Designing a nanobody against a Weissella DUF956 protein

The target is a DUF956 family protein from Weissella, possibly a single domain of it. Its binding site lies mostly on strands, with contributions from loops and a helix.

Target sequence: MIMAQALNSKILLSGNANAMMSPVNIQQGKMYYGDRGMEFRANTRGGYIQIPWKSVKSVSMEIILKFYYRGFFVTTTDGKTFEFVGGKAKQAVNVFRDHLKPEQIMRRKGVMERKRK

Starting nanobody (VHH): QVKLEESGGGLVQAGGSLRLSCAASGRTFEIIVSGWFRQTPGKERELVAAIASDDGKKHYADSVKGRFTISRDNAKSTVYLQMNSLKPEDTAVYYCAALHQLGSDLYWGPGTQVTVSS

Co-folded model of the target and the binder:
Amino acid sequence: MIMAQALNSKILLSGNANAMMSPVNIQQGKMYYGDRGMEFRANTRGGYIQIPWKSVKSVSMEIILKFYYRGFFVTTTDGKTFEFVGGKAKQAVNVFRDHLKPEQIMRRKGVMERKRK
Amino acid sequence: QVKLEESGGGLVQAGGSLRLSCAASGRTFEIIVSGWFRQTPGKERELVAAIASDDGKKHYADSVKGRFTISRDNAKSTVYLQMNSLKPEDTAVYYCAALHQLGSDLYWGPGTQVTVSS
């Protein structure tokens, strides 16, 4: 496996996170937010995900019970969507605001707000 | 995997106090948010209070701020709702709820009745 070149030259924020690849493929790792984008690195040989800020179409923050930032979804300009849980999501909003336009930062209704009928 | 059971409900006079408890069993170490909801007949459940397991941050509905306090005892896997200055409009079935770290839905308890008389 070739180590990917570092996306960021300066790290602004980091935190433990899970990348929710599928219901049976959850990769534990660490999220890094920096000058050029966000980067998830798995704790094991699960891989990494690098998303430059310019590749972000939108981020949708998942807020539970109206106050708890569980994580967020990133939609890239090529249409892919990634779900990250943890990663200091509440603090990450400030980094997103510094690098994204306001209309790119959304709030997704969480589990509680998507009521079952 | 996670089972919730409320206790502490009952009949109390207006102005009185009750303390609800929600005992969790099973895989409780992975619970990230716990809360209390209440429901009256014909209405949807409403959030009363919630607490995050990681930093203890709390959230309250406006109707209960200053009167109710949520707290958590991690050692006992138990969440409490201290209800003071009770009013007849607080009468409801109170449900404990918890969110598992990897889950997308809440676990619910069976509920406990709180009745506040004039």

At the outset, the nanobody covers a hydrophobic stretch formed by target Ile64, Leu65, Phe67 and Tyr68, and its CDR3 loop reaches target Arg70, Val111 and Met112. Numbering is sequential along each chain and follows no antibody scheme. All structures and outcomes here come from computation, and none has been measured.

What happens with Lys58Thr and His59Trp in CDR2, together with Ser104Pro in CDR3? Binder His59 rests against target Phe67, binder Ser104 grazes target Val111, and binder Lys58 has no lasting contact. The variant scores below the starting design and is dropped. It yields no reliable model of the complex, so contacts cannot explain the loss or single out an edit.

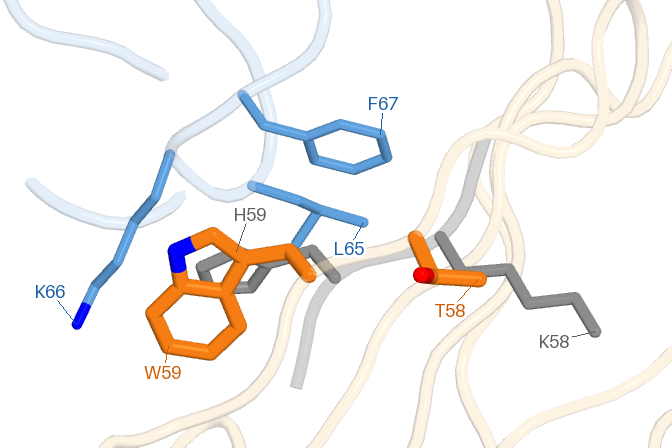
His59Trp and Lys58Thr near target Leu65, Lys66 and Phe67, with old side chains in gray, new ones in orange and target residues in blue. Each close-up shows one of several predicted models, with close polar atoms joined by dashes; the text goes by what most predictions agree on, which may be fewer bonds.

How does Asp105Phe fare, replacing a CDR3 aspartate that lies against target Val111? The edit is predicted to be tolerated, with no real gain, and is not kept. The phenylalanine only brushes target Val111 and Met112, so it probably buries too little of its ring to make a difference.

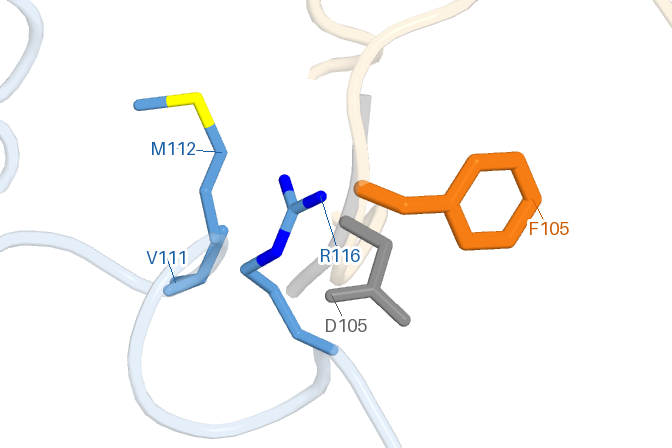
Asp105Phe beside target Val111, Met112 and Arg116.

What comes of Ala50Trp in CDR2 with Asp105Arg and Leu106Trp in CDR3? The alanine sits against target Leu65 and Phe67, the aspartate against target Val111, and the leucine against target Met112. This combination is predicted to destabilize the complex and is set aside. The nanobody cannot be placed with confidence. Larger side chains may crowd positions already in contact, but their separate effects are unknown.

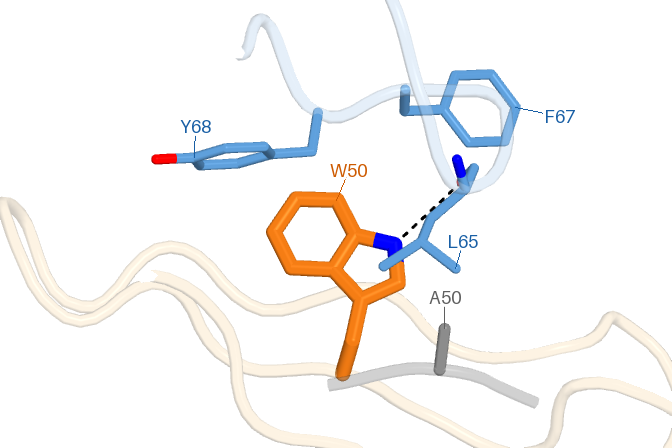
Ala50Trp with target Leu65, Phe67 and Tyr68.

What does Gly103Tyr do in CDR3, where the glycine backbone forms a hydrogen bond to target Arg70? The result is computed to be about neutral, and glycine stays. The tyrosine makes only glancing contact with that arginine and the hydrogen bond is gone, which suggests that this bond is not essential.

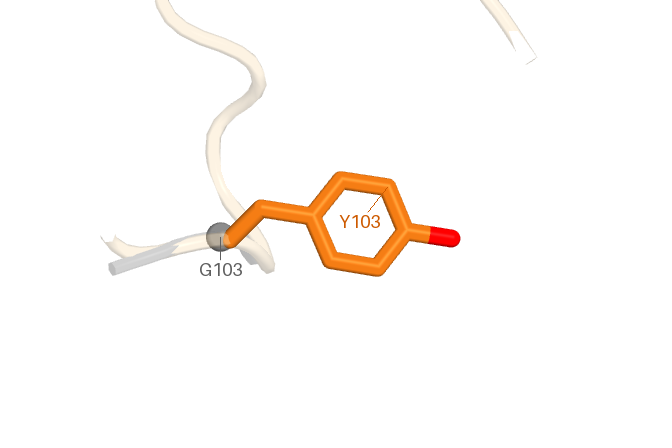
Gly103Tyr, with no target residue close enough to be drawn.

How does the design respond to Ile32Leu in CDR1 with His100Thr and Gln101Ile in CDR3? Binder Ile32 leans on target Tyr68, the histidine has no steady partner, and the glutamine skims target Asn18, Arg70 and Val85. The variant is predicted to be advantageous and becomes the best design so far. Binder Leu32 keeps the contact with target Tyr68, which binder Leu99 now also reaches. The new isoleucine settles against target Asn18, while the threonine stays unengaged. Replacing a loosely held polar group with a nonpolar one at position 101 plausibly helps, though the edits are not tested separately.

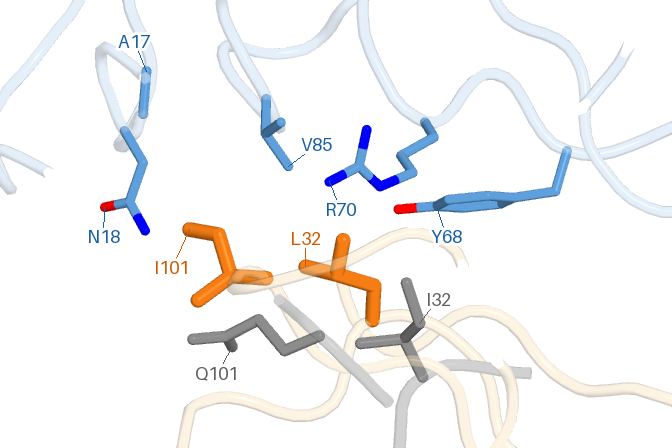
Gln101Ile and Ile32Leu among target Asn18, Tyr68, Arg70 and Val85.

What follows from Leu32Phe, Ile101Tyr and Gly103Ser? The CDR1 leucine contacts target Tyr68; in CDR3, the isoleucine contacts target Asn18 and the glycine backbone bonds to target Arg70. This variant scores far below the best design so far and is discarded. No dependable binding arrangement emerges. The aromatic rings may be too bulky for their sites, but there are no contacts to confirm it.

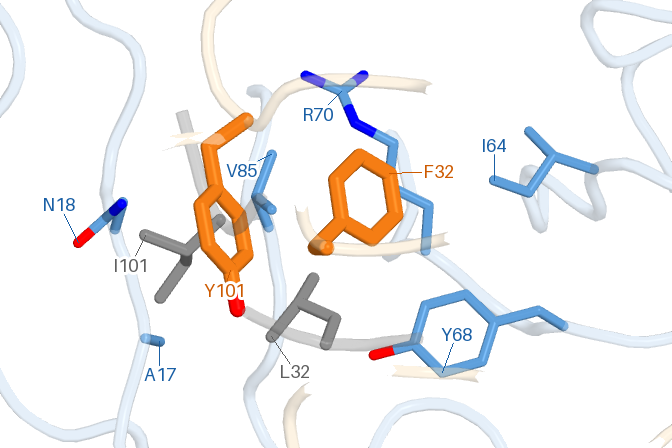
Ile101Tyr and Leu32Phe near target Asn18, Tyr68, Arg70 and Val85.

What is the effect of Val33Leu alone, at a CDR1 position that currently touches target Tyr68? The edit is predicted to stabilize the complex greatly and is carried forward. Leucine lies against both target Phe67 and Tyr68. Its extra carbon and more distant branch point probably let it fit across the two rings and bury more nonpolar surface.

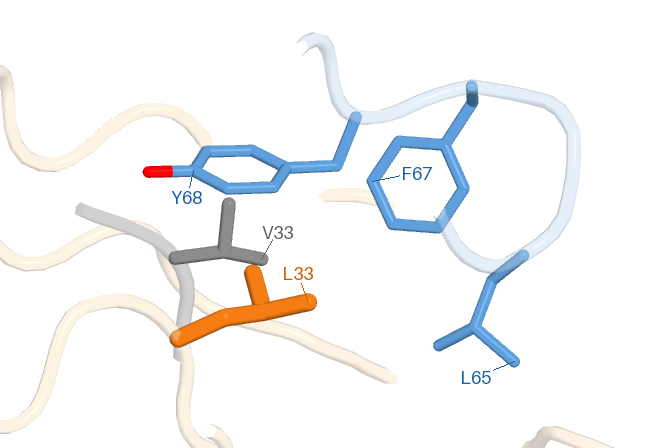
Val33Leu beside target Leu65, Phe67 and Tyr68.

What about Leu33Phe in CDR1 with Leu99Ile and Leu106Gln in CDR3? Binder Leu33 meets target Phe67 and Tyr68, binder Leu99 meets target Ile64 and Tyr68, and binder Leu106 meets target Met112. The set is computed to be highly unfavorable, so all three leucines remain. With no trustworthy model of the complex, altered shape at the hydrophobic stretch and added polarity beside the methionine are only possible causes.

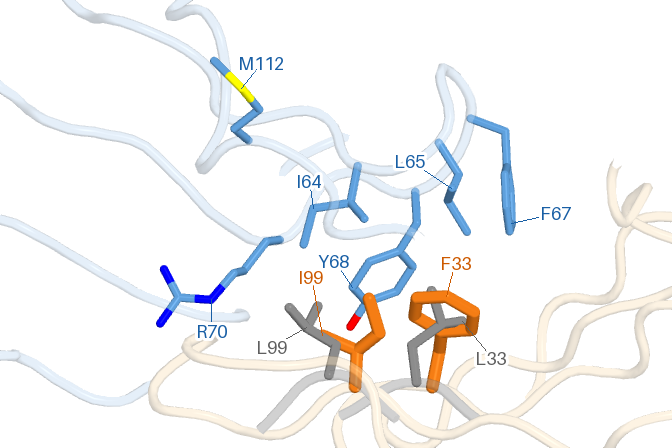
Leu33Phe and Leu99Ile with target Ile64, Phe67, Tyr68 and Met112.

Where do Lys57Ser and Lys58Thr in CDR2 lead when joined by Leu99Val and Ser104Pro in CDR3? Neither lysine holds a steady contact, the leucine lies against target Ile64 and Tyr68, and the serine lightly touches target Glu62, Ile64, Val111 and Met112. The variant scores above the best design so far and replaces it. The proline rests on target Glu62, while the valine only grazes target Ile64 and Arg70. Proline may stiffen the loop in a useful shape, although the credit cannot be divided. Since Lys58Thr and Ser104Pro also occur in the first variant, suspicion for that loss shifts toward His59Trp.

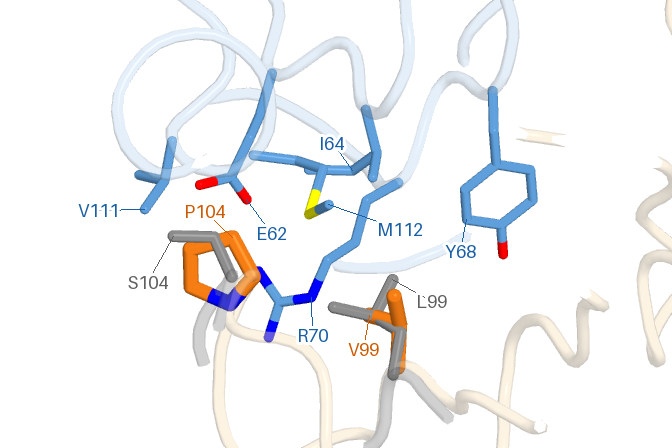
Ser104Pro and Leu99Val near target Glu62, Ile64, Tyr68 and Arg70.

How do Glu30Ile and Ser34Met in CDR1 perform alongside His59Trp in CDR2? The glutamate brushes target Asn18 and Gln28, the serine has no regular contact, and the histidine lies on target Phe67. The edits are predicted to be damaging and are not kept. The nanobody shifts on the target, with the tryptophan still on that phenylalanine, the isoleucine just reaching target Gln28, and the methionine making no stable contact. His59Trp is again suspect, perhaps for its bulk, but has not been isolated.

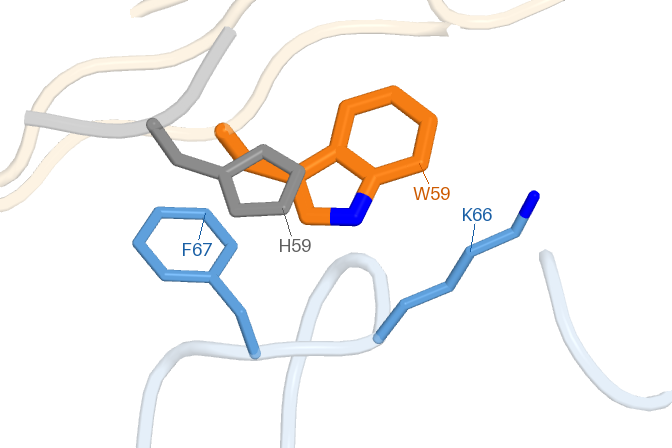
His59Trp next to target Lys66 and Phe67.

What does Ile101Ala change? This CDR3 isoleucine now nestles among target Asn18, Met20, Ile26 and Val85, and its backbone forms a hydrogen bond to target Arg70. The edit is predicted to destabilize the complex, so isoleucine stays. Alanine retains the hydrogen bond but gives up the side-chain packing, which suggests that filling this largely nonpolar patch matters. Binder Leu32 also loses contact with target Arg70, and binder Pro104 moves from target Glu62 to that arginine.

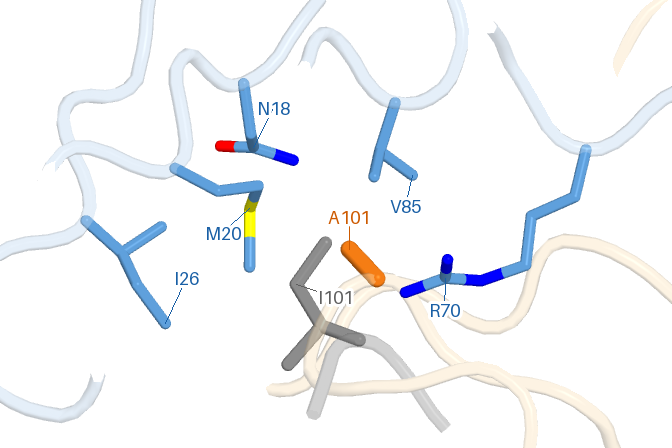
Ile101Ala among target Asn18, Met20, Ile26, Arg70 and Val85.

How does Pro104Lys turn out, given that this CDR3 proline sits against target Glu62? It is computed to be unfavorable, and proline is retained. The lysine forms no salt bridge with the glutamate and merely skims target Met112. Binder Ala52 parts from target Tyr68, and binder Ile101 from target Val85. These wider losses suggest that proline helps position the loop.

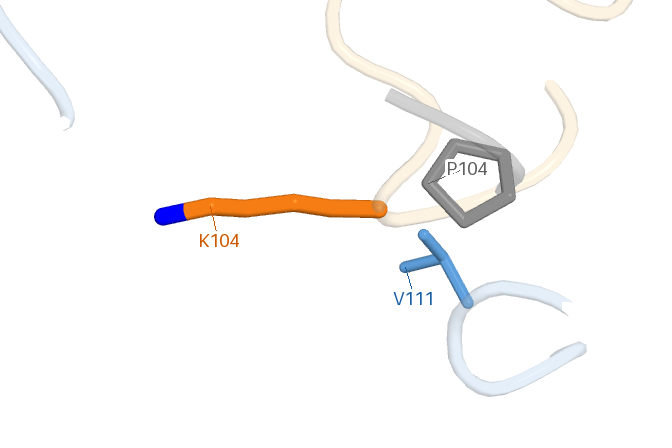
Pro104Lys near target Val111, with the old binder superimposed on the new pose.

What results from Leu33Gly, Ala52Ser, Gly103Pro and Asp105Asn, spread across all three CDRs? The leucine contacts target Phe67 and Tyr68, and the alanine target Tyr68; the glycine and aspartate graze target Arg70 and Val111, respectively. The combination is predicted to be severely damaging and is rejected. The nanobody shifts, leaving the new proline without a steady partner and the other new residues with only faint contacts. Hydrogen bonds appear to target Tyr68 and Lys90, but binder Leu47 leaves target Leu65, and binder Ile101 leaves target Asn18 and Met20. Removing the leucine side chain at position 33 probably contributes, given its earlier effect.

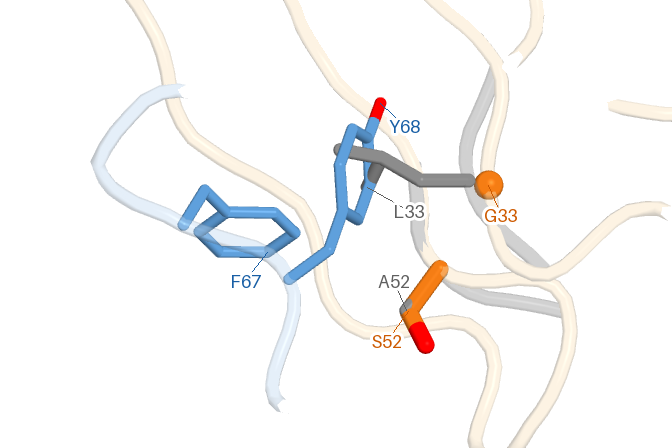
Leu33Gly and Ala52Ser beside target Phe67 and Tyr68, with the old binder superimposed on the new pose.

What happens with Glu30Thr, where the CDR1 glutamate lightly touches target Asn18 and Gln28? The variant scores level with the best design so far and is not adopted. Threonine makes no lasting contact, so this peripheral position seems to contribute little.

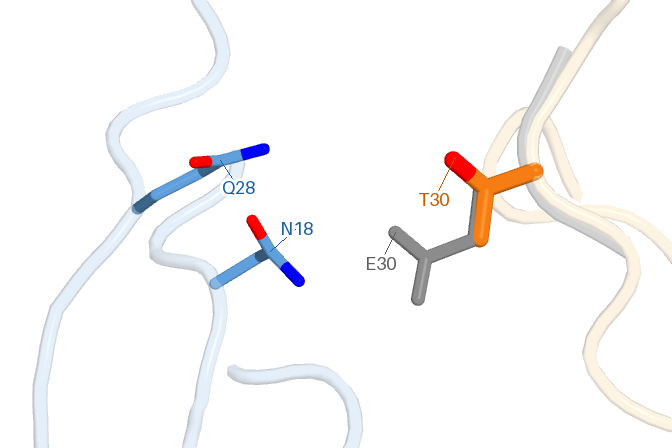
Glu30Thr with target Asn18 and Gln28.

How do Leu32Val and Leu33Ile in CDR1 combine with Gly103Glu in CDR3? Binder Leu32 lies against target Tyr68 and Arg70, binder Leu33 against target Phe67 and Tyr68, and the glycine just reaches target Arg70. The variant is predicted to destabilize the complex strongly and is dropped. The nanobody moves: the isoleucine spreads over target Ile64, Leu65, Phe67 and Tyr68, the valine keeps only target Tyr68, and the glutamate finds no steady partner. Binder Ile101 loses target Asn18 and Met20, and binder Pro104 loses target Glu62. Broader contact at the hydrophobic stretch apparently fails to offset the disturbed CDR3, though no single edit can be blamed.

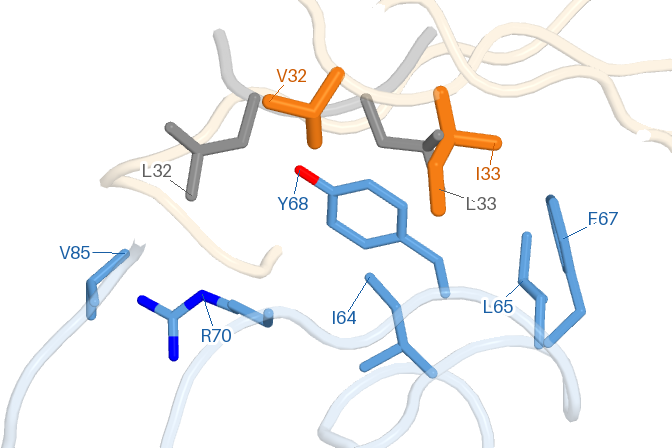
Leu33Ile and Leu32Val among target Ile64, Leu65, Phe67, Tyr68 and Arg70.

What does Gly103Val do on its own, at a CDR3 glycine that grazes target Arg70? It scores below the best design so far, and glycine remains. Valine touches the arginine just as lightly, but binder Ile101 loses target Val85, and binder Pro104 trades target Glu62 for target Arg70. Because tyrosine is tolerated here in the starting design, size alone is an unlikely explanation. Branching close to the backbone may distort the loop, or the edited loop may be less accommodating.

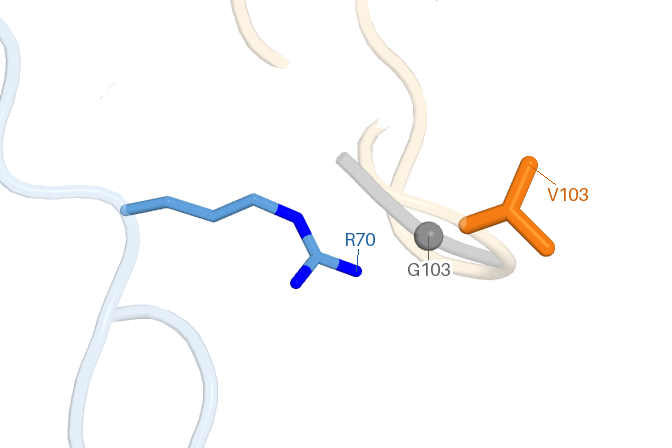
Gly103Val beside target Arg70.

The best design overall carries Ile32Leu, Val33Leu, Lys57Ser, Lys58Thr, Leu99Val, His100Thr, Gln101Ile and Ser104Pro. It scores far above the starting nanobody, and its interface is predicted with confidence.

Final sequence: QVKLEESGGGLVQAGGSLRLSCAASGRTFEILLSGWFRQTPGKERELVAAIASDDGSTHYADSVKGRFTISRDNAKSTVYLQMNSLKPEDTAVYYCAAVTILGPDLYWGPGTQVTVSS

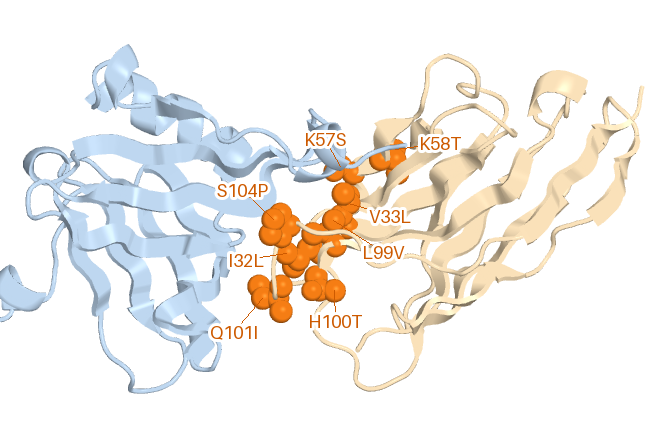
The whole final complex, with the target in pale blue, the binder in pale orange and side chains that differ from the start as orange spheres.

What does this target want from a binder? The predictions favor medium-sized aliphatic side chains on two patches. Binder Leu33 spans target Phe67 and Tyr68, while binder Ile101 covers target Asn18, Met20, Ile26 and Val85 and bonds through its backbone to target Arg70. Single edits support both choices, as well as proline over lysine at binder position 104, against target Glu62. Binder Leu32, Phe37, Leu47, Ala50, Ala52 and His59 complete the modelled interface around target Leu65, Phe67 and Tyr68, although none is tested alone.

The predictions disfavor alanine at binder position 101 and valine at 103, where glycine serves well. With less certainty, since these edits come in groups, they also disfavor large aromatics at binder positions 32, 33, 50, 59 and 101. Single edits at binder positions 30 and 105 offer no gain. Above all, the predictions favor keeping both patches engaged, and avoiding edits that add contacts at the target's aromatic pair while pulling CDR3 out of place.